The target is a CoA-binding protein from Actinomycetota.

Target sequence: MLKERAAVIAVVGATDHLEKYGAIIYRDLKGRGHRVLAVNPNTETVDDDPAYPSLRDLPEKPDIVDFVVPADIGLGVAKTAVASGLNNIWLQPGAESRELISFLEQSGLDYDYDSCIMVQARHARASR

Starting minibinder sequence: NPLLHRLSERQLRQLRMYIEFSEDVIEELIENGVSEEIIEEVIRIAEKYVNAYIETGDLGDVYQGMYEMSQIADEAIERANQ

Here is the predicted structure of the unmutated complex.
């Protein structure tokens, strides 16, 4: 999944507040050459790219949806992902909860958690 | 470090993830022939944020450390491959 440099990744919680995890992750993935899509209802741009208020508004279907928001917000986003036919949910450390994971399980979505997407992106390039 | 015993099981997994990330970055720098000075800087950053995370348990220290190491490594590797 992350082994492809052209993977399309939606970052839910991407922001220009540089102290926040969504800013760090968005810029890292973009700098590695991924197509990144910023999802944030509270801003029109992230790192000079368009930001979209919802997964429904994305200009193309992401290969991965990366959650960098509190789990209570993430639950609503996950419901939108199901309704939009999206799959491959990545929950960043700190974004997961029992309730959210239970919802993803019951919905039959592919998901991963307890690891940062930045780690897997770098491992995908390493010759080990 | 005396504070290590205060980390939760989840925090210990996140610390291990961070250490593995830092080792992978350093290995990649070595493979690309990056200067010892740059490798030493990355090691200092890794140690800085390990220590910060052990003291605080703040996941922000993990993210910041990974980001800073990535920025330095990506620039150095790009230059080495010119």
């Amino acid at each position: 999944m992350l082994k492809e440099r052209a993977a399309v990744i939606a970052v839910v919680g991407a922001t220009d507040h540089l102290e926040k995890y969504g800013a760090i992750i968005y810029r890292d993935l973009k700098g590695r050459g991924h197509r990144v899509l910023a999802v944030n209802p509270n801003t029109e741009t992230v790192d000079d790219d368009p930001a979209y208020p919802s997964l429904r508004d994305l200009p193309e279907k992401p290969d991965i949806v990366d959650f960098v928001v509190p789990a209570d917000i993430g639950l609503g986003v996950a419901k939108t992902a199901v309704a939009s036919g999206l799959n491959n949910i990545w929950l960043q450390p700190g974004a997961e909860s029992r309730e959210l994971i239970s919802f993803l399980e019951q919905s039959g979505l592919d998901y991963d958690y307890d690891s940062c997407i930045m780690v897997q992106a770098r491992h995908a390039r390493a010759s080990r | 470090n005396p504070l290590l015993h205060r980390l939760s099981e989840r925090q210990l997994r996140q610390l291990r993830m961070y250490i593995e990330f830092s080792e992978d970055v350093i290995e990649e720098l070595i493979e690309n022939g990056v200067s010892e000075e740059i490798i030493e800087e990355v090691i200092r950053i890794a140690e800085k944020y390990v220590n910060a995370y052990i003291e605080t348990g703040d996941l922000g220290d993990v993210y910041q450390g990974m980001y800073e190491m990535s920025q330095i490594a990506d620039e150095a590797i790009e230059r080495a491959n010119q």

All structures and outcomes here come from prediction rather than measurement, so real binding may differ.

The first round made the edit M17F, which ranked worse than the starting design, the initial reference. The binder's M17, on helix 2, had rested against target residues S115, C116 and V119. The variant could not be placed reliably on the target, so the cause is uncertain, but a rigid ring may fit poorly where a flexible chain had lain.

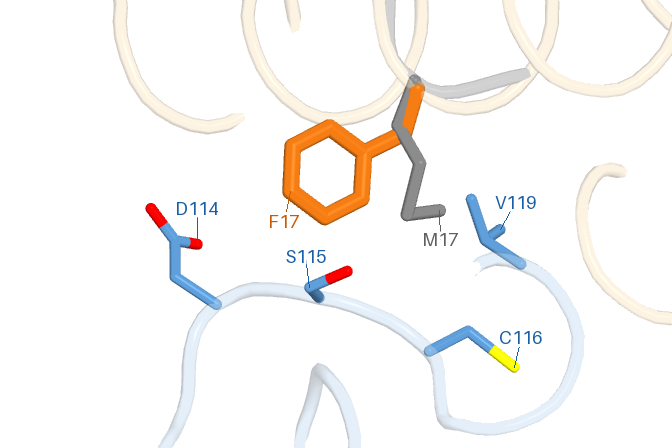
M17F, overlaid on the earlier design's pose near target D114, S115, C116 and V119, with the old side chain gray, the new one orange and target residues blue. In every panel, a dashed line is a polar contact in that particular model; a bond that most other predictions lack is treated as absent in the text.

With E27A/D58N in round 2, predicted binding was essentially unchanged, and the reference was kept. Binder position 27, on helix 2, had no consistent contact as either residue. Loop position 58 only grazed the target's Y21 with or without its charge, so little was at stake.

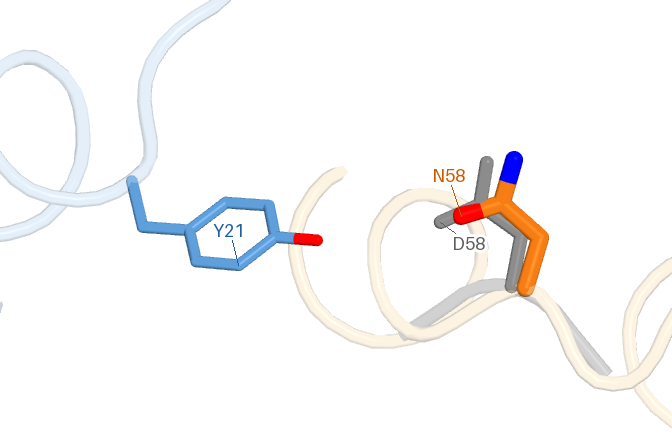
D58N beside target Y21.

Round 3 tried L59H, which was predicted to bind more weakly. On binder helix 4, L59 had leaned against the target's Y21 and P93. No dependable pose emerged for the variant, though the polar histidine was plausibly a poorer partner than leucine for those largely nonpolar rings.

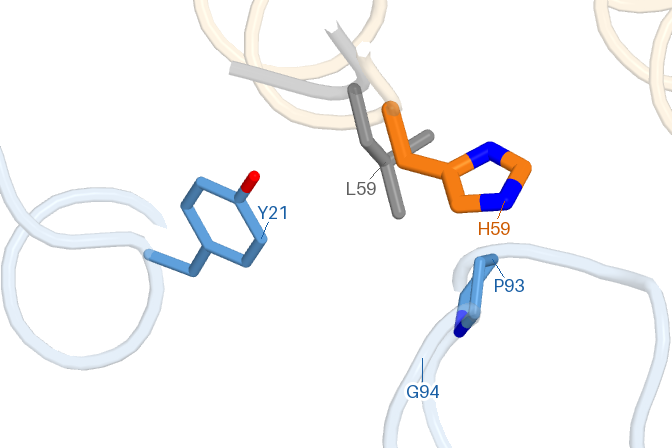
L59H near target Y21, P93 and G94.

The pair D24S/Y63R, in round 4, ranked worse. The binder's D24, on helix 2, had hydrogen-bonded to target H123. Its Y63, on helix 4, had nestled among target Y21, I25 and C116 while hydrogen-bonding to Q92 and the backbone of P93. Putting a charge in that mostly nonpolar site seems costly, but the variant's placement was uncertain and neither edit was tested alone.

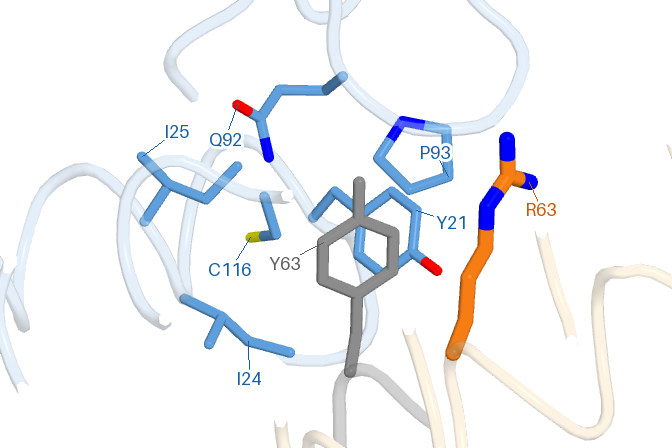
Y63R among target Y21, I24, I25, Q92, P93 and C116.

In round 5, D24Y/E27W ranked about level with the reference and was not adopted. The binder's Y24 gave up the hydrogen bond to target H123 and instead lay against R122, H123 and A126, perhaps an even trade of polar contact for covered surface. W27, despite its size, found no lasting partner.

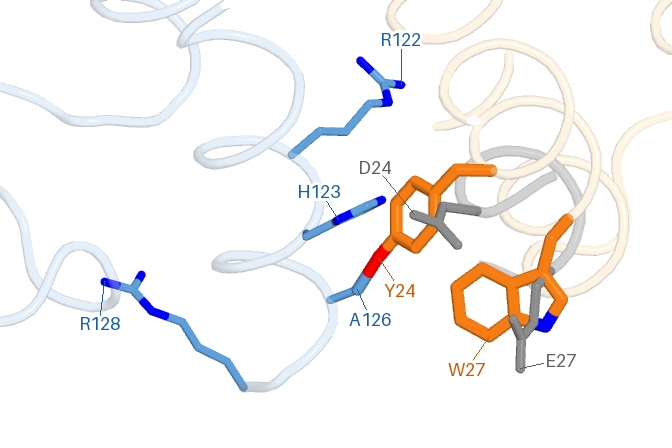
D24Y and E27W with target R122, H123, A126 and R128.

Round 6 introduced M66I, which was predicted to bind far more tightly and became the reference. On binder helix 4, M66 had touched target C116, whereas isoleucine also reached M118 and V119. Elsewhere, the binder's Y63 met target M118, Y67 met D28, and D74 formed a salt bridge with R32, while binder M17 largely withdrew from S115, C116 and V119. The compact, branched side chain probably let helix 4 settle more snugly against this hydrophobic patch.

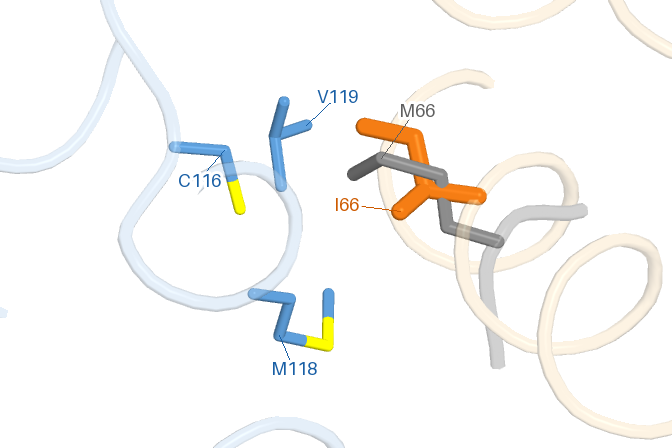
M66I against target C116, M118 and V119.

F21W/A73W followed in round 7 and was expected to hurt badly. The binder's F21, on helix 2, had sat against target V119 and R122, while A73, on helix 4, just brushed R122. Both edits added bulk near the same arginine, so crowding is plausible, although there was no trustworthy pose to confirm it.

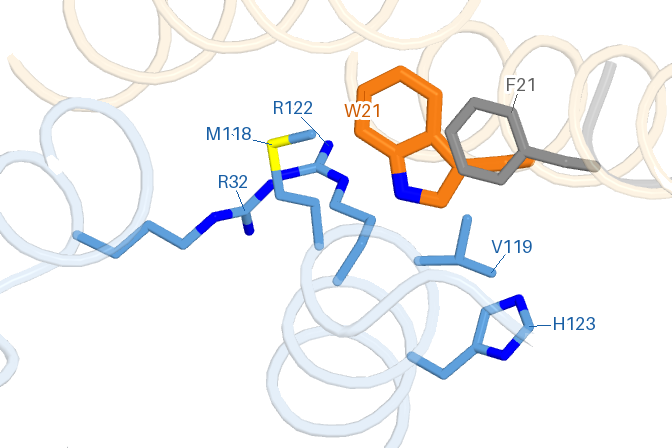
F21W near target R32, M118, V119, R122 and H123.

Round 8 combined R13H/A73L, and predicted binding was sharply reduced. The binder's R13, on helix 2, had formed a salt bridge with target D114, which a shorter, mostly neutral histidine would struggle to replace. Leucine also enlarged position 73 near target R122. The variant's position on the target was unresolved, and either edit could have been responsible.

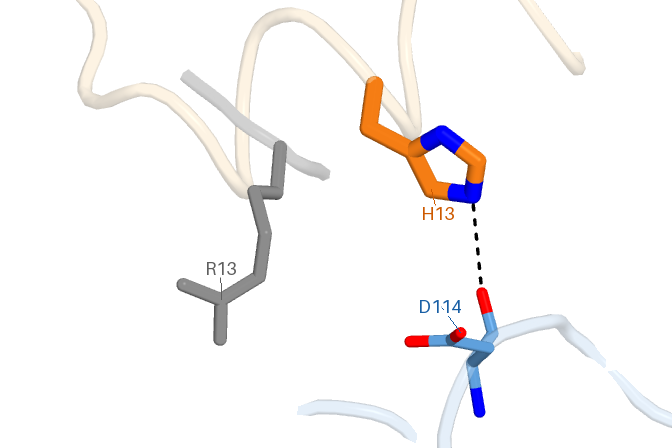
R13H beside target D114.

The round 9 variant, M17E/G60I, was expected to be a stronger binder, and both edits were carried forward. Binder M17 had by then been only skimming the target, but E17 lay against target S115 and V119 and hydrogen-bonded to S115 and the backbone of C116. On helix 4, G60 had scarcely met target Y21, whereas I60 covered E19, K20, Y21 and I24. The binder's Q14 and D58 also gained hydrogen bonds, to the target's D114 backbone and Y21 respectively, although binder Y63 lost its bond to P93 and I66 left C116. Both edits appeared to fill underused sites, so the credit cannot be assigned to one.

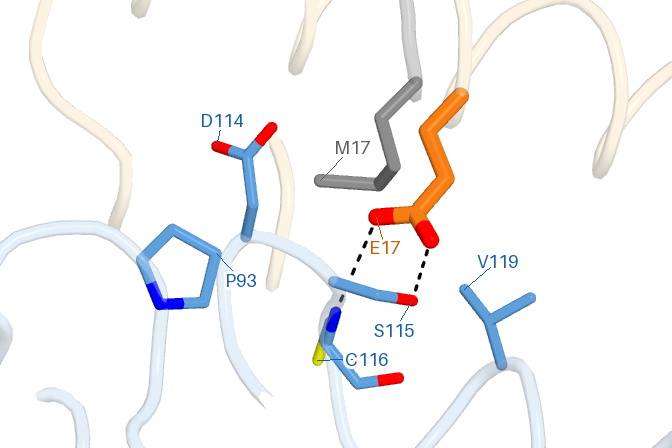
M17E with target P93, D114, S115, C116 and V119.

In round 10, F21W/D58I ranked far worse. It enlarged the binder ring that faced target V119 and R122, and removed the aspartate that now hydrogen-bonded to target Y21. No reliable complex was predicted. A second poor result with W21 suggested that space there was limited, though that edit was never tried by itself.

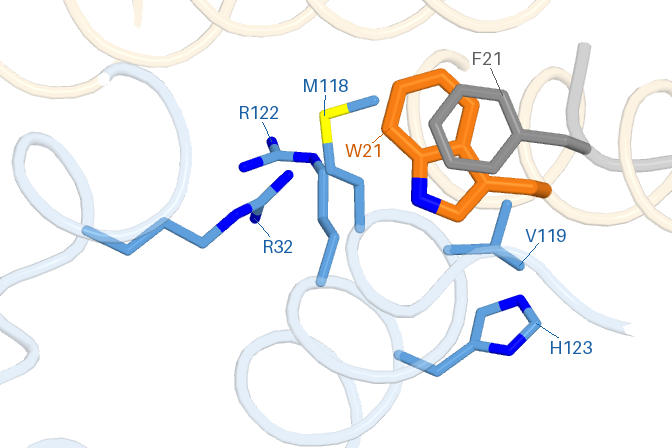
F21W with target R32, M118, V119, R122 and H123.

R10N/S70E, tested in round 11, was predicted to bind much more weakly. On binder helix 2, R10 had touched target G94 and formed a salt bridge with E96, which asparagine hardly reached. On helix 4, E70 replaced serine's hydrogen bond to target R32 with salt bridges to R32 and R122, but the binder's D74 lost its own bridges to those arginines. The new acid may simply have taken over its neighbor's partners, leaving the loss at E96 uncompensated.

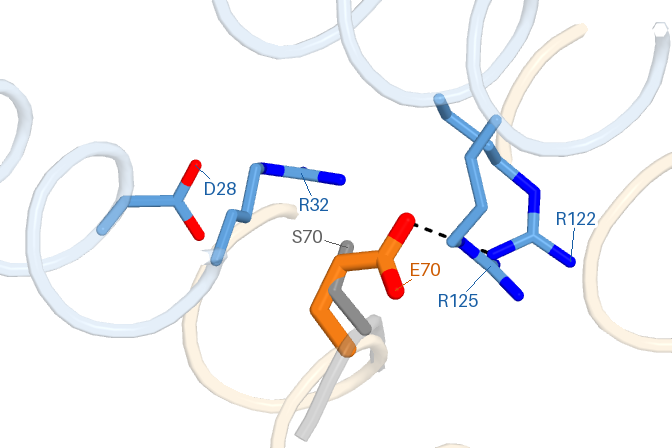
S70E among target D28, R32, R122 and R125.

Round 12 brought V25W/Q64K, which left predicted binding about the same and was set aside. On binder helix 2, W25 made fuller contact with target R122 than valine had, while position 64, on helix 4, remained at the fringe of target I24. Any gain may have been offset as the binder's R13 and Q14 loosened their hold on target D114 and its D74 parted from R32.

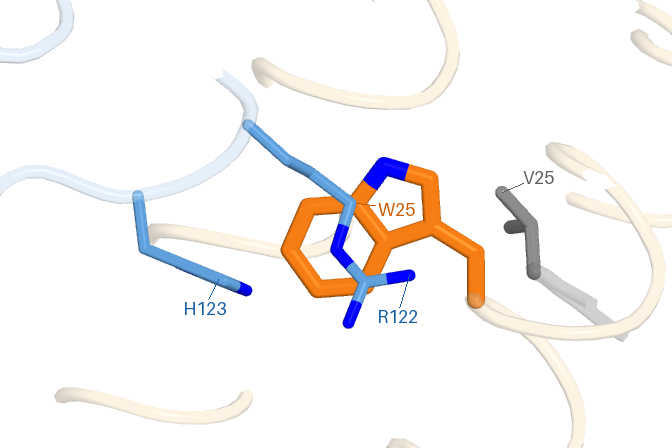
V25W near target R122 and H123.

The single edit Q14N in round 13 was expected to hurt. On binder helix 2, Q14 had rested on target P93 and hydrogen-bonded to both the side chain and the backbone of D114. Asparagine, one methylene shorter, lost those bonds and only grazed P93. Since the amide group was retained, reach seems to have been what mattered.

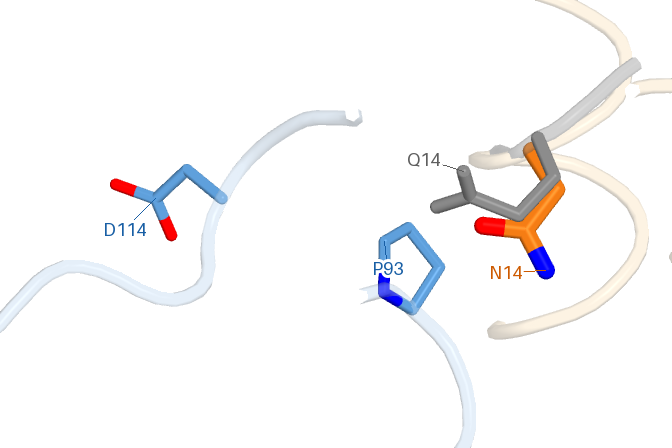
Q14N beside target P93 and D114.

For I60R/I66M in round 14, predicted binding fell steeply. The binder's R60 hydrogen-bonded to the backbone of target E19 and still touched Y21, but gave up K20 and I24. Restoring methionine at binder position 66 regained target C116 at the expense of M118, which binder Y63 also lost. That reversal of round 6 could explain much of the drop, so the arginine's own effect remained unclear.

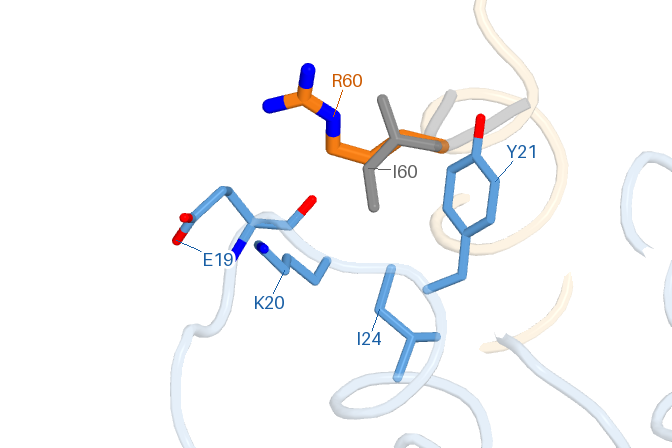
I60R with target E19, K20, Y21 and I24.

Round 15 paired R13N/Y67S, giving what was expected to be a much weaker binder. N13 lost the arginine's salt bridge to target D114, and the binder's Q14 lost its hydrogen bonds there too. On helix 4, Y67 had lain against target I24 and D28, which serine barely reached. As in round 8, replacing R13 accompanied a large drop, hinting that the grip on D114 mattered.

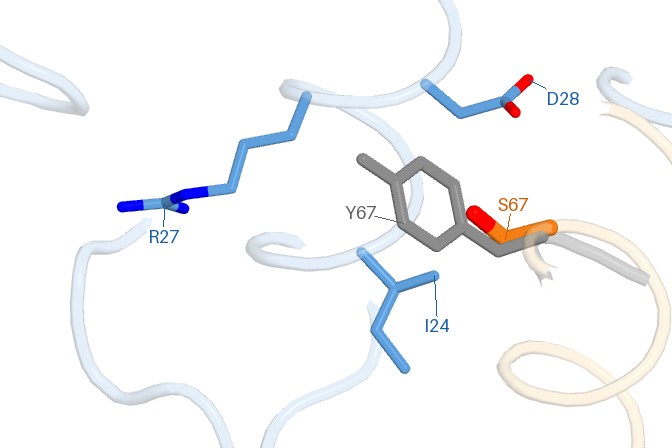
Y67S near target I24, R27 and D28.

D24S/D74Q ranked far below the reference in round 16. The binder's S24 no longer hydrogen-bonded to target H123. On helix 4, D74 had held salt bridges with target R32, R122 and R125, while neutral glutamine merely brushed G31. Because round 5 had tolerated losing the H123 bond, removing the charge from this arginine cluster looks the likelier cause, though serine also lacked the surface that tyrosine had supplied.

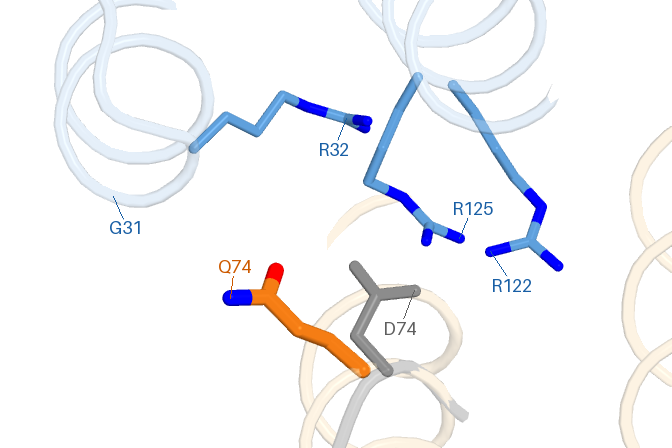
D74Q with target G31, R32, R122 and R125.

In round 17, R10E/Y67N was predicted to bind far more weakly. The binder's E10 put a negative charge beside target E96, turning a salt bridge into a probable repulsion, and binder R13 lost its bridge to D114. N67 kept contact with target I24 and hydrogen-bonded to D28, so the charge reversal is the more natural suspect.

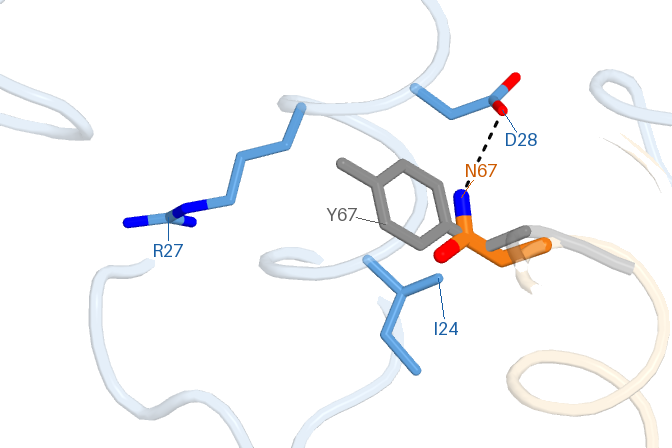
Y67N near target I24, R27 and D28.

With Y67A/S70N in round 18, predicted binding was improved, and the variant became the reference. The binder's A67 retained only glancing contact with target I24 and D28. Where S70 had hydrogen-bonded to target R32, N70 lay against that arginine and hydrogen-bonded to D28 and R122. Unlike E70 in round 11, the neutral amide coexisted with the binder's D74 salt bridges. The edits were not separated, but the tyrosine was evidently dispensable in this setting.

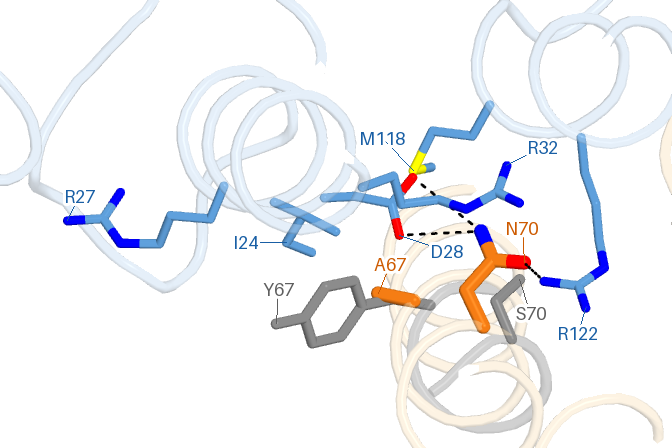
S70N and Y67A with target I24, R27, D28, R32, M118 and R122.

That design, carrying M17E/G60I/M66I/Y67A/S70N, was the best overall. It ranked far above the start, and its interface was predicted with confidence.

Final minibinder sequence: NPLLHRLSERQLRQLREYIEFSEDVIEELIENGVSEEIIEEVIRIAEKYVNAYIETGDLIDVYQGIAEMNQIADEAIERANQ

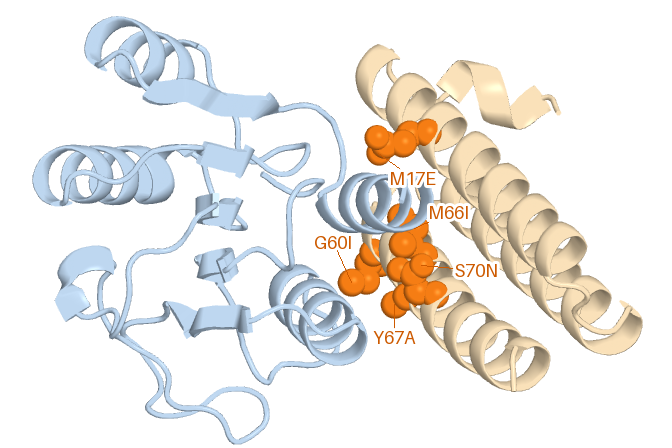
The whole final complex, with the target pale blue, the binder pale orange and side chains that differ from the start as orange spheres.

The predictions favor a binder whose helices 2 and 4 cover this target's nonpolar surface with closely fitting side chains. The clearest preference is isoleucine at binder position 66, against target M118 and V119. Around it, the favored set is Y63 against target Y21, I24, I25, C116 and M118, L59 and I60 by target Y21, and F21 over target V119 and R122.

At the polar margins, the predictions favor matching both charge and length. Binder R10 and R13 suit target E96 and D114, Q14 reaches D114, and E17 accepts hydrogen bonds around S115 and C116. Acidic E28 and D74 face the target's R122, with D74 also engaging R32, while neutral N70 links D28 and R122. Binder positions 27, 64 and 67 appear less demanding.

The predictions argue against phenylalanine at binder position 17, histidine at 59 and a shorter amide at 14. With less certainty, because these edits came in pairs, they also discourage extra bulk at 21 or 73, arginine at 63, and removing or reversing the charges at 10, 13 and 74.